Interviewer: A loop phenylalanine, just ahead of a run of glutamates, marks this site on 7,8-dihydroneopterin aldolase, a folate-pathway enzyme from Pseudomonadota.

The target sequence is: MPKERPMLTTIQIAGLQTYGYHGLFEEERSLGQKFIFDIEAELQPVETHRDDRLDSSVRYDAVADTVVQLAGAAQYQTLETLAEAVAIGLLEQFAAIDTIAVAVSKFSPPVAHTLERLGVKIALERRNLPCAAPIRRDLAQA

The starting design, an 84-residue minibinder, is: SEDDLSPEQVEERLRRIEERALRRHDRLAEHDEDEEAIRETRRKLRRAAAWALRLYREKGMPPRLTFRFLRQLFQDLLDHYRNR

The predicted pose of the binder on its target:
Amino acid sequence: MPKERPMLTTIQIAGLQTYGYHGLFEEERSLGQKFIFDIEAELQPVETHRDDRLDSSVRYDAVADTVVQLAGAAQYQTLETLAEAVAIGLLEQFAAIDTIAVAVSKFSPPVAHTLERLGVKIALERRNLPCAAPIRRDLAQA
Amino acid sequence: SEDDLSPEQVEERLRRIEERALRRHDRLAEHDEDEEAIRETRRKLRRAAAWALRLYREKGMPPRLTFRFLRQLFQDLLDHYRNR
């Protein structure tokens, strides 16, 4: 008899600050600026966490390190492309993640409006990864 | 208040904001041996000030928002230099 109530686990990383060179203004791509990431990684369902083992889950510090690396490895003109690249990279590197939500914003956007942050949010399910995705990914390890 | 400043007053204020950021950078760099990073960051501070002036003049950014934008960008640039 299949279990009806698997445990759904979401890893949350909020307010992760990175320095990057993304943007439509040439000055953004040459000077750089602070970007803020909010990540929600929904893991494949499990029945329990009672085995109390780190290797039974995804390390949230490894997820954060991966975001910083992906955001720093390239230069994009749009936040949509940046968010998508990070989302795809996280799904490819962490096989246990089933769905990823990536929000990225500029802390100091060059706009003529009073606002706290300006950004985009995307969500990507593993089943919708691009066809070119590698077959296997090593999970990030400490 | 600040949105009532003349263009000349706005430009003078941006220059003063830039001067403060350059002095802060000079203090942070006092014992730093990485002369390339020091020069690069100083160049970026000057370019950021020039950009803020263009946003004000060409894109119609209100003075108050222009000052806030530049101060925050300077903070980001100086934090990046410090944390390299």

How do the two meet?

Designer: Every structure and every change in binding here is a computational prediction, with nothing measured. The binder's second helix lies against the target's Phe25 and the stretch from Glu26 to Leu31. Its next loop and third helix follow the target loop from Phe107 to Leu115, then reach the target's strand residues Lys34 and Tyr19.

Interviewer: The first round tries L73K, in the binder's third helix. What happens?

Designer: It ranks about level with the start, which remains the incumbent, the best design so far. Leucine only grazes the target's Leu31, Gly32 and Ser108. Lysine hydrogen-bonds to the target's Gln33 and Ser108 backbone, but binder Asp76 loses its bond to the target's Lys34 backbone, perhaps cancelling the gain.

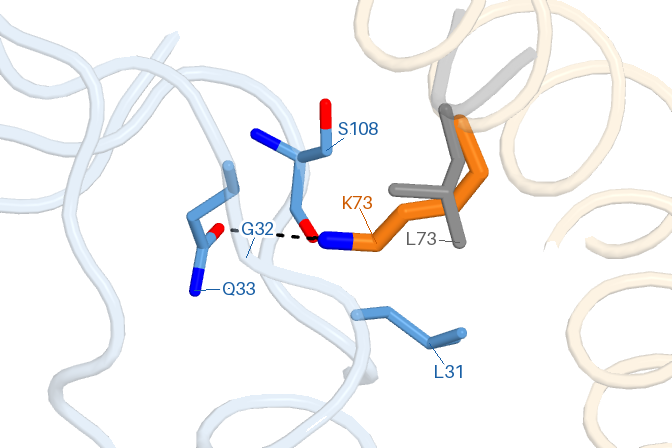
L73K is shown with the old side chain gray, the new one orange, and target residues Leu31, Gly32, Gln33 and Ser108 blue. These views use one predicted model apiece and draw its polar contacts as dashes; the text counts only contacts that most of the models share.

Interviewer: What about M61Y, in the binder's loop?

Designer: Predicted binding is essentially unchanged, so methionine stays. Both side chains rest on the target's Pro110 and Val111. Tyrosine also reaches Ala112 and hydrogen-bonds to the Pro110 backbone, with no evident benefit.

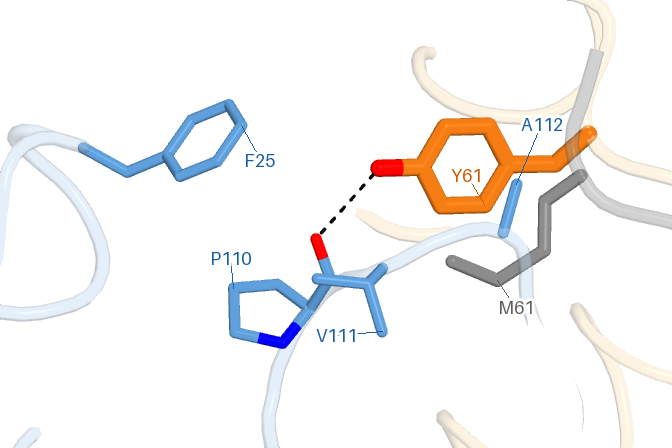
M61Y is shown with the target's Phe25, Pro110, Val111 and Ala112.

Interviewer: And R54N, in the second helix, together with M61N?

Designer: The pair ranks about the same and is not kept. Binder position 54 gives up a salt bridge to the target's Glu27, while position 61 trades the target's Pro110 and Val111 for Ala112. Neither original side chain seems essential.

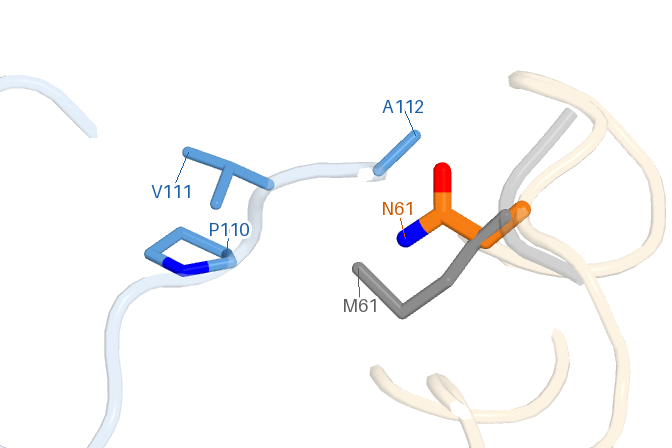
M61N is shown beside the target's Pro110, Val111 and Ala112.

Interviewer: How does H80D fare, near the end of the third helix?

Designer: It ranks lower, so histidine stays. Aspartate still meets the target's Tyr19, though a small anion may suit that ring less well. Elsewhere, binder Met61 gains contact with target Ala112, but binder Arg68 and Asp76 lose their hydrogen bonds to the target backbone.

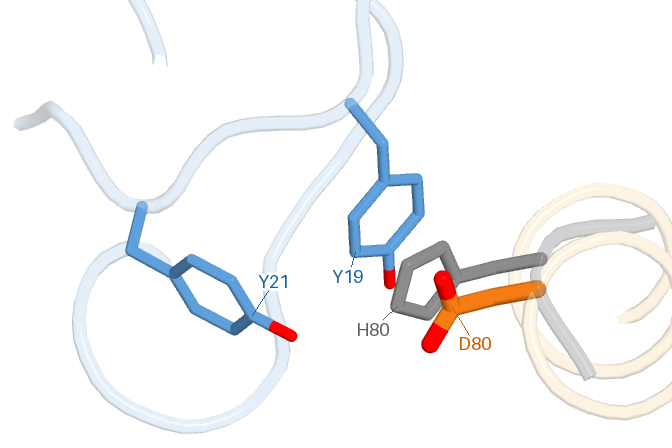
H80D is shown near the target's Tyr19 and Tyr21.

Interviewer: What does R54H do on its own?

Designer: The modelled interface is about as good as before, and the incumbent stands. Histidine makes no lasting contact with the target, again suggesting that the salt bridge to its Glu27 contributes little.

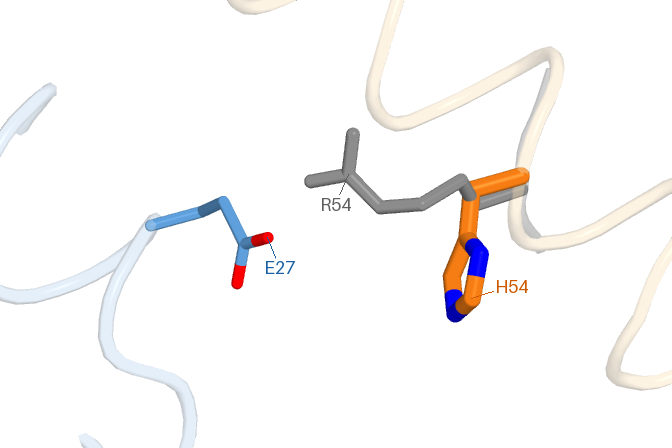
R54H is shown with the target's Glu27.

Interviewer: And W51Q, a turn earlier in that helix?

Designer: It is predicted to impair binding severely and is dropped. Tryptophan lies against the target's Phe25, Glu27, Glu28, Leu31 and Pro110, bridging separate parts of the site. With glutamine, the binder cannot be placed reliably. A smaller, polar side chain probably cannot replace that broad ring.

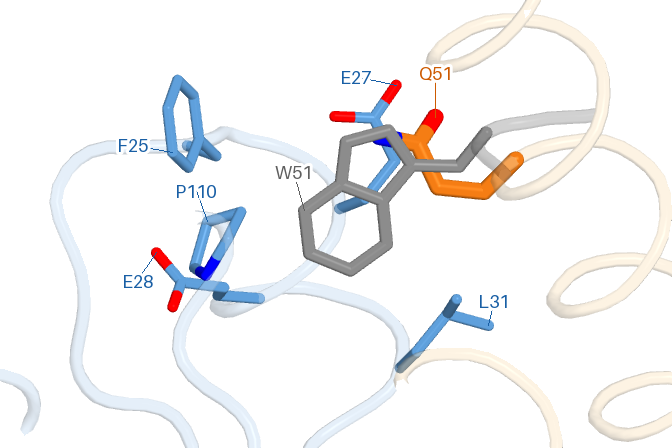
W51Q is shown among the target's Phe25, Glu27, Glu28, Leu31 and Pro110.

Interviewer: What comes of Q72R, in the third helix?

Designer: The modelled interface improves, making this the new incumbent. Glutamine simply rests against the target's Phe107 and Ser108. Arginine keeps the Phe107 contact and hydrogen-bonds to the target backbone at Phe107 and Glu116, while its own backbone bonds to Ser108. Binder Met61 also picks up target Ala112. Arginine's reach and hydrogen-bond donors probably suit this loop's available carbonyls.

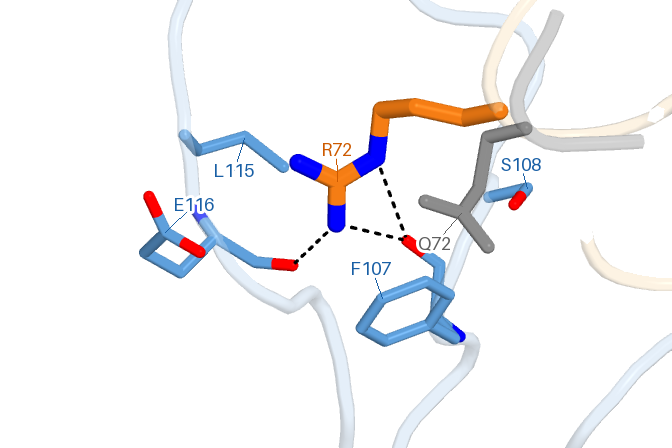
Q72R is shown with the target's Phe107, Ser108, Leu115 and Glu116.

Interviewer: With that carried forward, what about D76K, one turn along?

Designer: It ranks far lower and is discarded. Aspartate sits against the target's Lys34 and hydrogen-bonds to its backbone and to Ser108; the lysine variant has no dependable docked arrangement. Losing an acceptor while placing a positive charge beside another is a plausible cause.

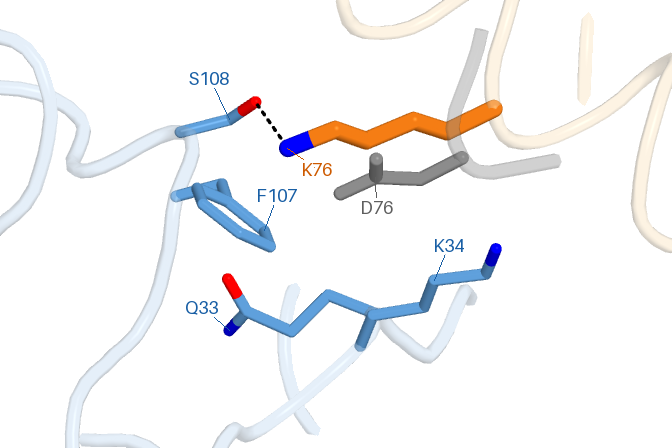
D76K is shown beside the target's Gln33, Lys34, Phe107 and Ser108.

Interviewer: How does R54K compare with the incumbent?

Designer: Its rank hardly moves, so arginine stays. The salt bridge to the target's Glu27 dwindles to a glancing contact, apparently at little cost.

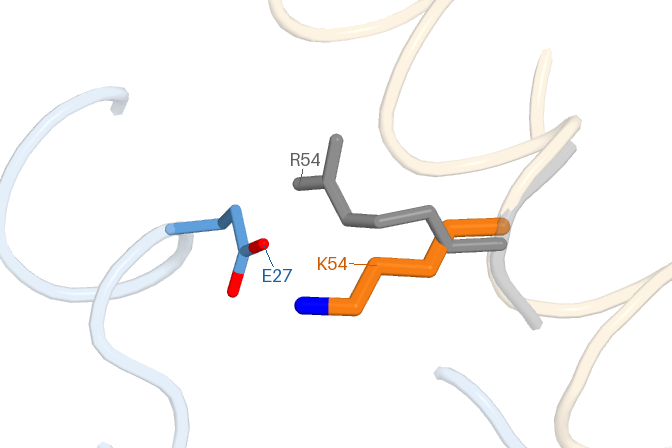
R54K is shown with the target's Glu27.

Interviewer: And R68P, in the third helix?

Designer: The modelled interface deteriorates, and the mutation is dropped. Arginine's hydrogen bond to the target's Leu115 backbone goes, and proline offers no stable contact in return. Among other shifts, the distant binder residue Lys44 loses its bonds to target Tyr21 and Leu31. Proline lacks a backbone amide hydrogen, so it may also distort the helix.

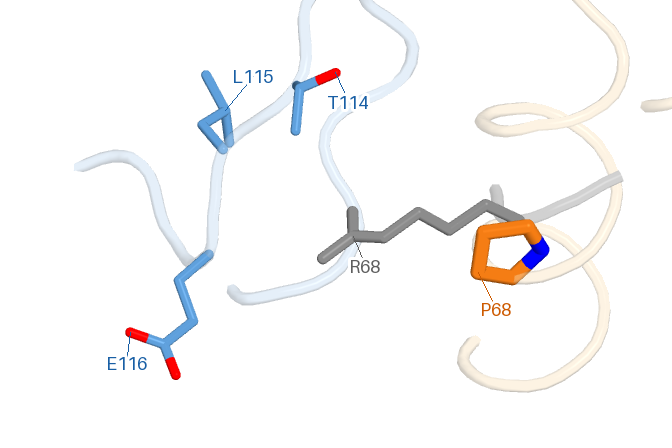
R68P is shown near the target's Thr114, Leu115 and Glu116.

Interviewer: What happens with W51H?

Designer: It ranks lower, so tryptophan stays. Histidine holds on to the target's Phe25 and Glu27 but loses Glu28, Leu31 and Pro110, and binder Lys44 again loses its hydrogen bonds. The penalty is milder than with glutamine, suggesting that a small ring does part of the job.

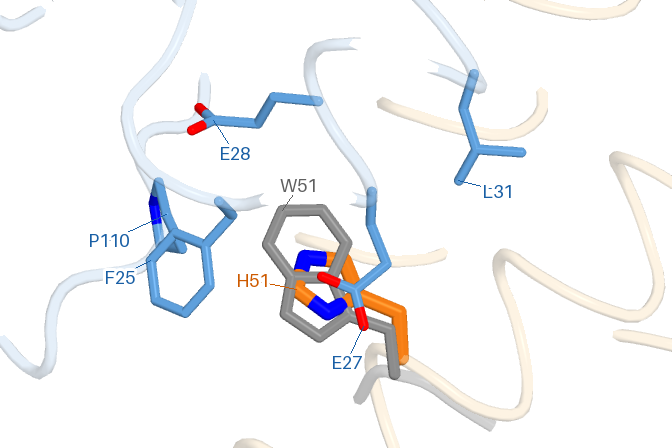
W51H is shown among the target's Phe25, Glu27, Glu28, Leu31 and Pro110.

Interviewer: And L65A, early in the third helix?

Designer: That is predicted to improve binding, and it joins Q72R in the incumbent. Leucine touches the target's Ala112, His113 and Thr114, whereas alanine touches only Ala112, which binder Met61 now lets go. These losses don't explain the gain, though a small side chain may let the helix settle more comfortably against the target loop.

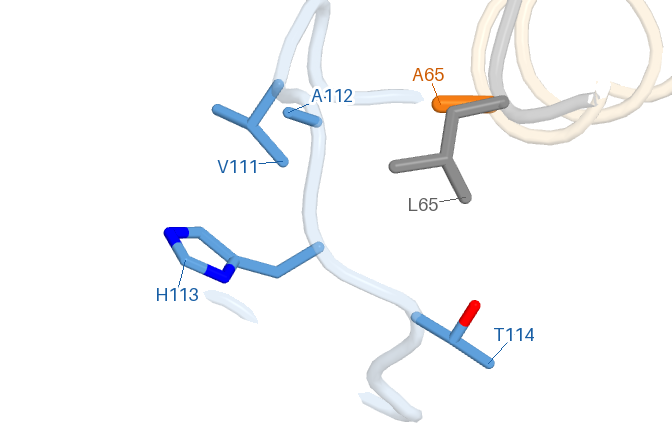
L65A is shown with the target's Val111, Ala112, His113 and Thr114.

Interviewer: What does L73E do to that design?

Designer: The modelled interface deteriorates sharply, so leucine stays. The binder's backbone bond from this position to target Ser108 disappears, and glutamate only brushes the target's Leu31, Gly32, Gln33 and Ser108. Binder Lys44 loses its hydrogen bonds too. Since lysine finds polar partners here and is tolerated, the trouble may be a negative charge left unpaired.

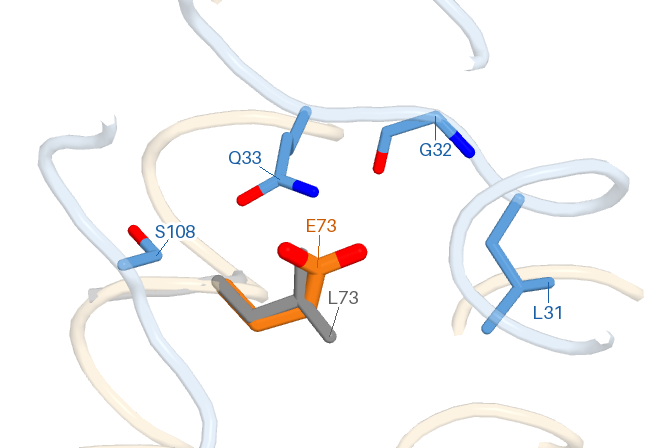
L73E is shown beside the target's Leu31, Gly32, Gln33 and Ser108.

Interviewer: How does the round combining M61F and R68Q turn out?

Designer: It ranks higher, and both mutations enter the incumbent. Phenylalanine keeps methionine's contacts with the target's Pro110 and Val111 and adds Ala112, a nonpolar patch that plausibly suits a ring. Glutamine preserves the bond to the target's Leu115 backbone and also rests on Thr114. Nearby, binder Ala65 gains target His113. Neither mutation appears alone, so the credit belongs to the pair.

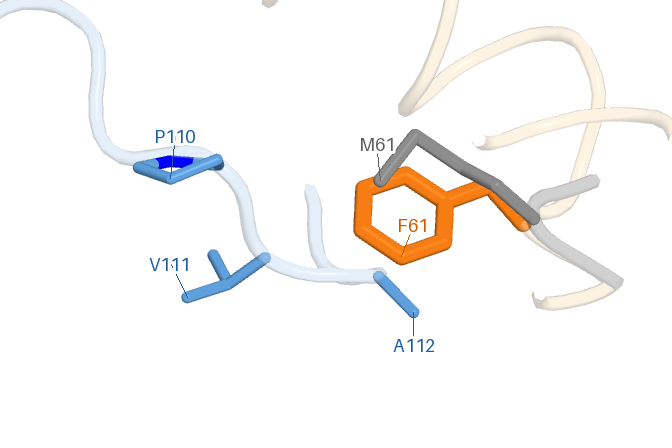
M61F is shown with the target's Pro110, Val111 and Ala112.

Interviewer: What about R72F with D76Q?

Designer: Together they are predicted to impair binding, and neither is kept. Phenylalanine only skims the target loop and cannot supply arginine's hydrogen bonds to its backbone at Phe107, Leu115 and Glu116. Glutamine retains the contacts with target Lys34 but loses Gln33 and Ser108. Either mutation, or both, could be responsible.

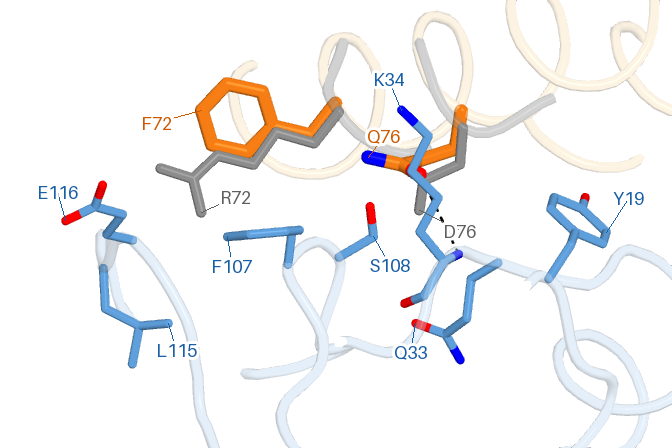
D76Q and R72F are shown with target residues including Gln33, Lys34, Phe107, Ser108, Leu115 and Glu116.

Interviewer: And R54F with A65K?

Designer: This pair ranks lower, leaving the incumbent in place. Phenylalanine loses the salt bridge to target Glu27. Lysine adds hydrogen bonds to the target backbone at Pro109, Val111 and His113, yet binder Gln68 loses target Thr114, and binder Asp76 loses target Gln33. Crowding at position 65 would fit the earlier rounds, but this round cannot separate the mutations.

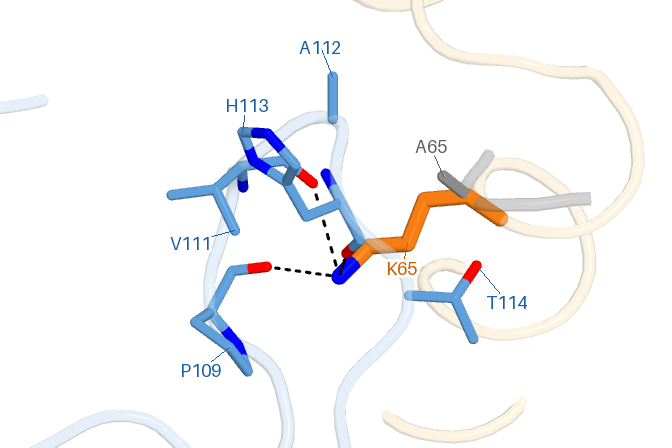
A65K is shown near the target's Pro109, Val111, Ala112, His113 and Thr114.

Interviewer: What comes of R47K and R54K, both in the second helix?

Designer: Predicted binding stays about the same, as does the incumbent. Binder Lys47 keeps arginine's contacts with the target's Ser30 and Leu31 and adds a salt bridge to Glu26, while binder Lys54 maintains the one to target Glu27. Either basic side chain seems to serve along this acidic edge.

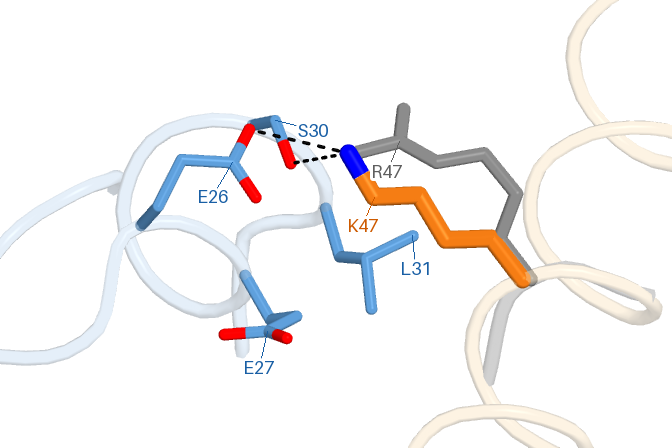
R47K is shown with the target's Glu26, Glu27, Ser30 and Leu31.

Interviewer: And when R54K comes with A65I?

Designer: The modelled interface deteriorates, and the pair is dropped. Lysine keeps the bridge to target Glu27, and isoleucine, like alanine, meets target Ala112 and His113. However, binder Gln68 loses its hold on the target's Thr114 and Leu115. Because R54K alone is neutral in an earlier round, the bulkier, branched isoleucine is the likelier cause.

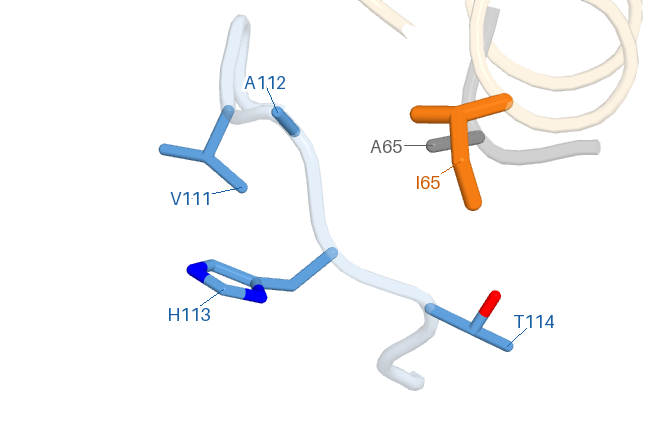
A65I is shown beside the target's Val111, Ala112, His113 and Thr114.

Interviewer: How does P62L fare, in the binder's loop?

Designer: It ranks lower, so proline stays. Proline sits against the target's Ala112, which leucine scarcely reaches, and binder Arg72 and Gln75 stop packing against target Phe107, although new hydrogen bonds form to target Ser108. Proline's rigidity may help position the third helix.

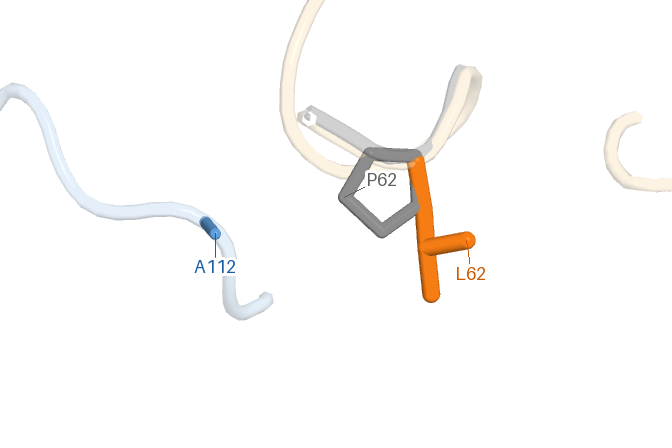
P62L is shown with the target's Ala112.

Interviewer: Which design comes out best overall?

Designer: The one carrying M61F, L65A, R68Q and Q72R. It ranks far higher than the start, and its interface is predicted with confidence.

Its sequence is: SEDDLSPEQVEERLRRIEERALRRHDRLAEHDEDEEAIRETRRKLRRAAAWALRLYREKGFPPRATFQFLRRLFQDLLDHYRNR

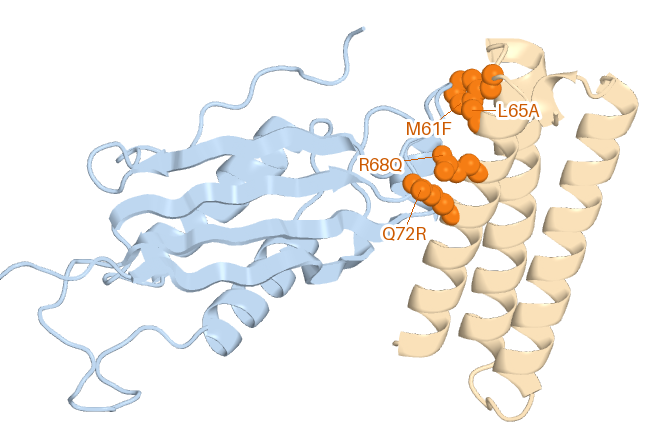
The whole final complex is shown with the target pale blue, the binder pale orange, and the side chains that differ from the start as orange spheres.

Interviewer: So what does this target want from a binder?

Designer: The predictions favor a large aromatic anchor, binder Trp51, spanning the target's Phe25, Leu31 and Pro110. They also favor polar side chains that engage the target's backbone: a long donor at binder Arg72, a donor such as glutamine at 68, and an acceptor at Asp76, beside the target's Lys34 and Ser108.

Against the target's Pro110 to His113, the preferred binder has a small residue at 65 and proline at 62, with Phe61 favored in combination with Gln68. Binder His80 does better than aspartate against target Tyr19. Binder Lys44, Phe69 and Asp79 also line the interface, but no round varies them. Position 54 is permissive despite its salt bridge, and 47 appears to accept lysine.

The predictions argue against shrinking the binder's anchor at 51, adding bulk at 65, or placing proline at 68, glutamate at 73 or lysine at 76. Extra contacts alone are a poor guide here: the favored side chains fit their own space while preserving their neighbors' hydrogen bonds to the target backbone.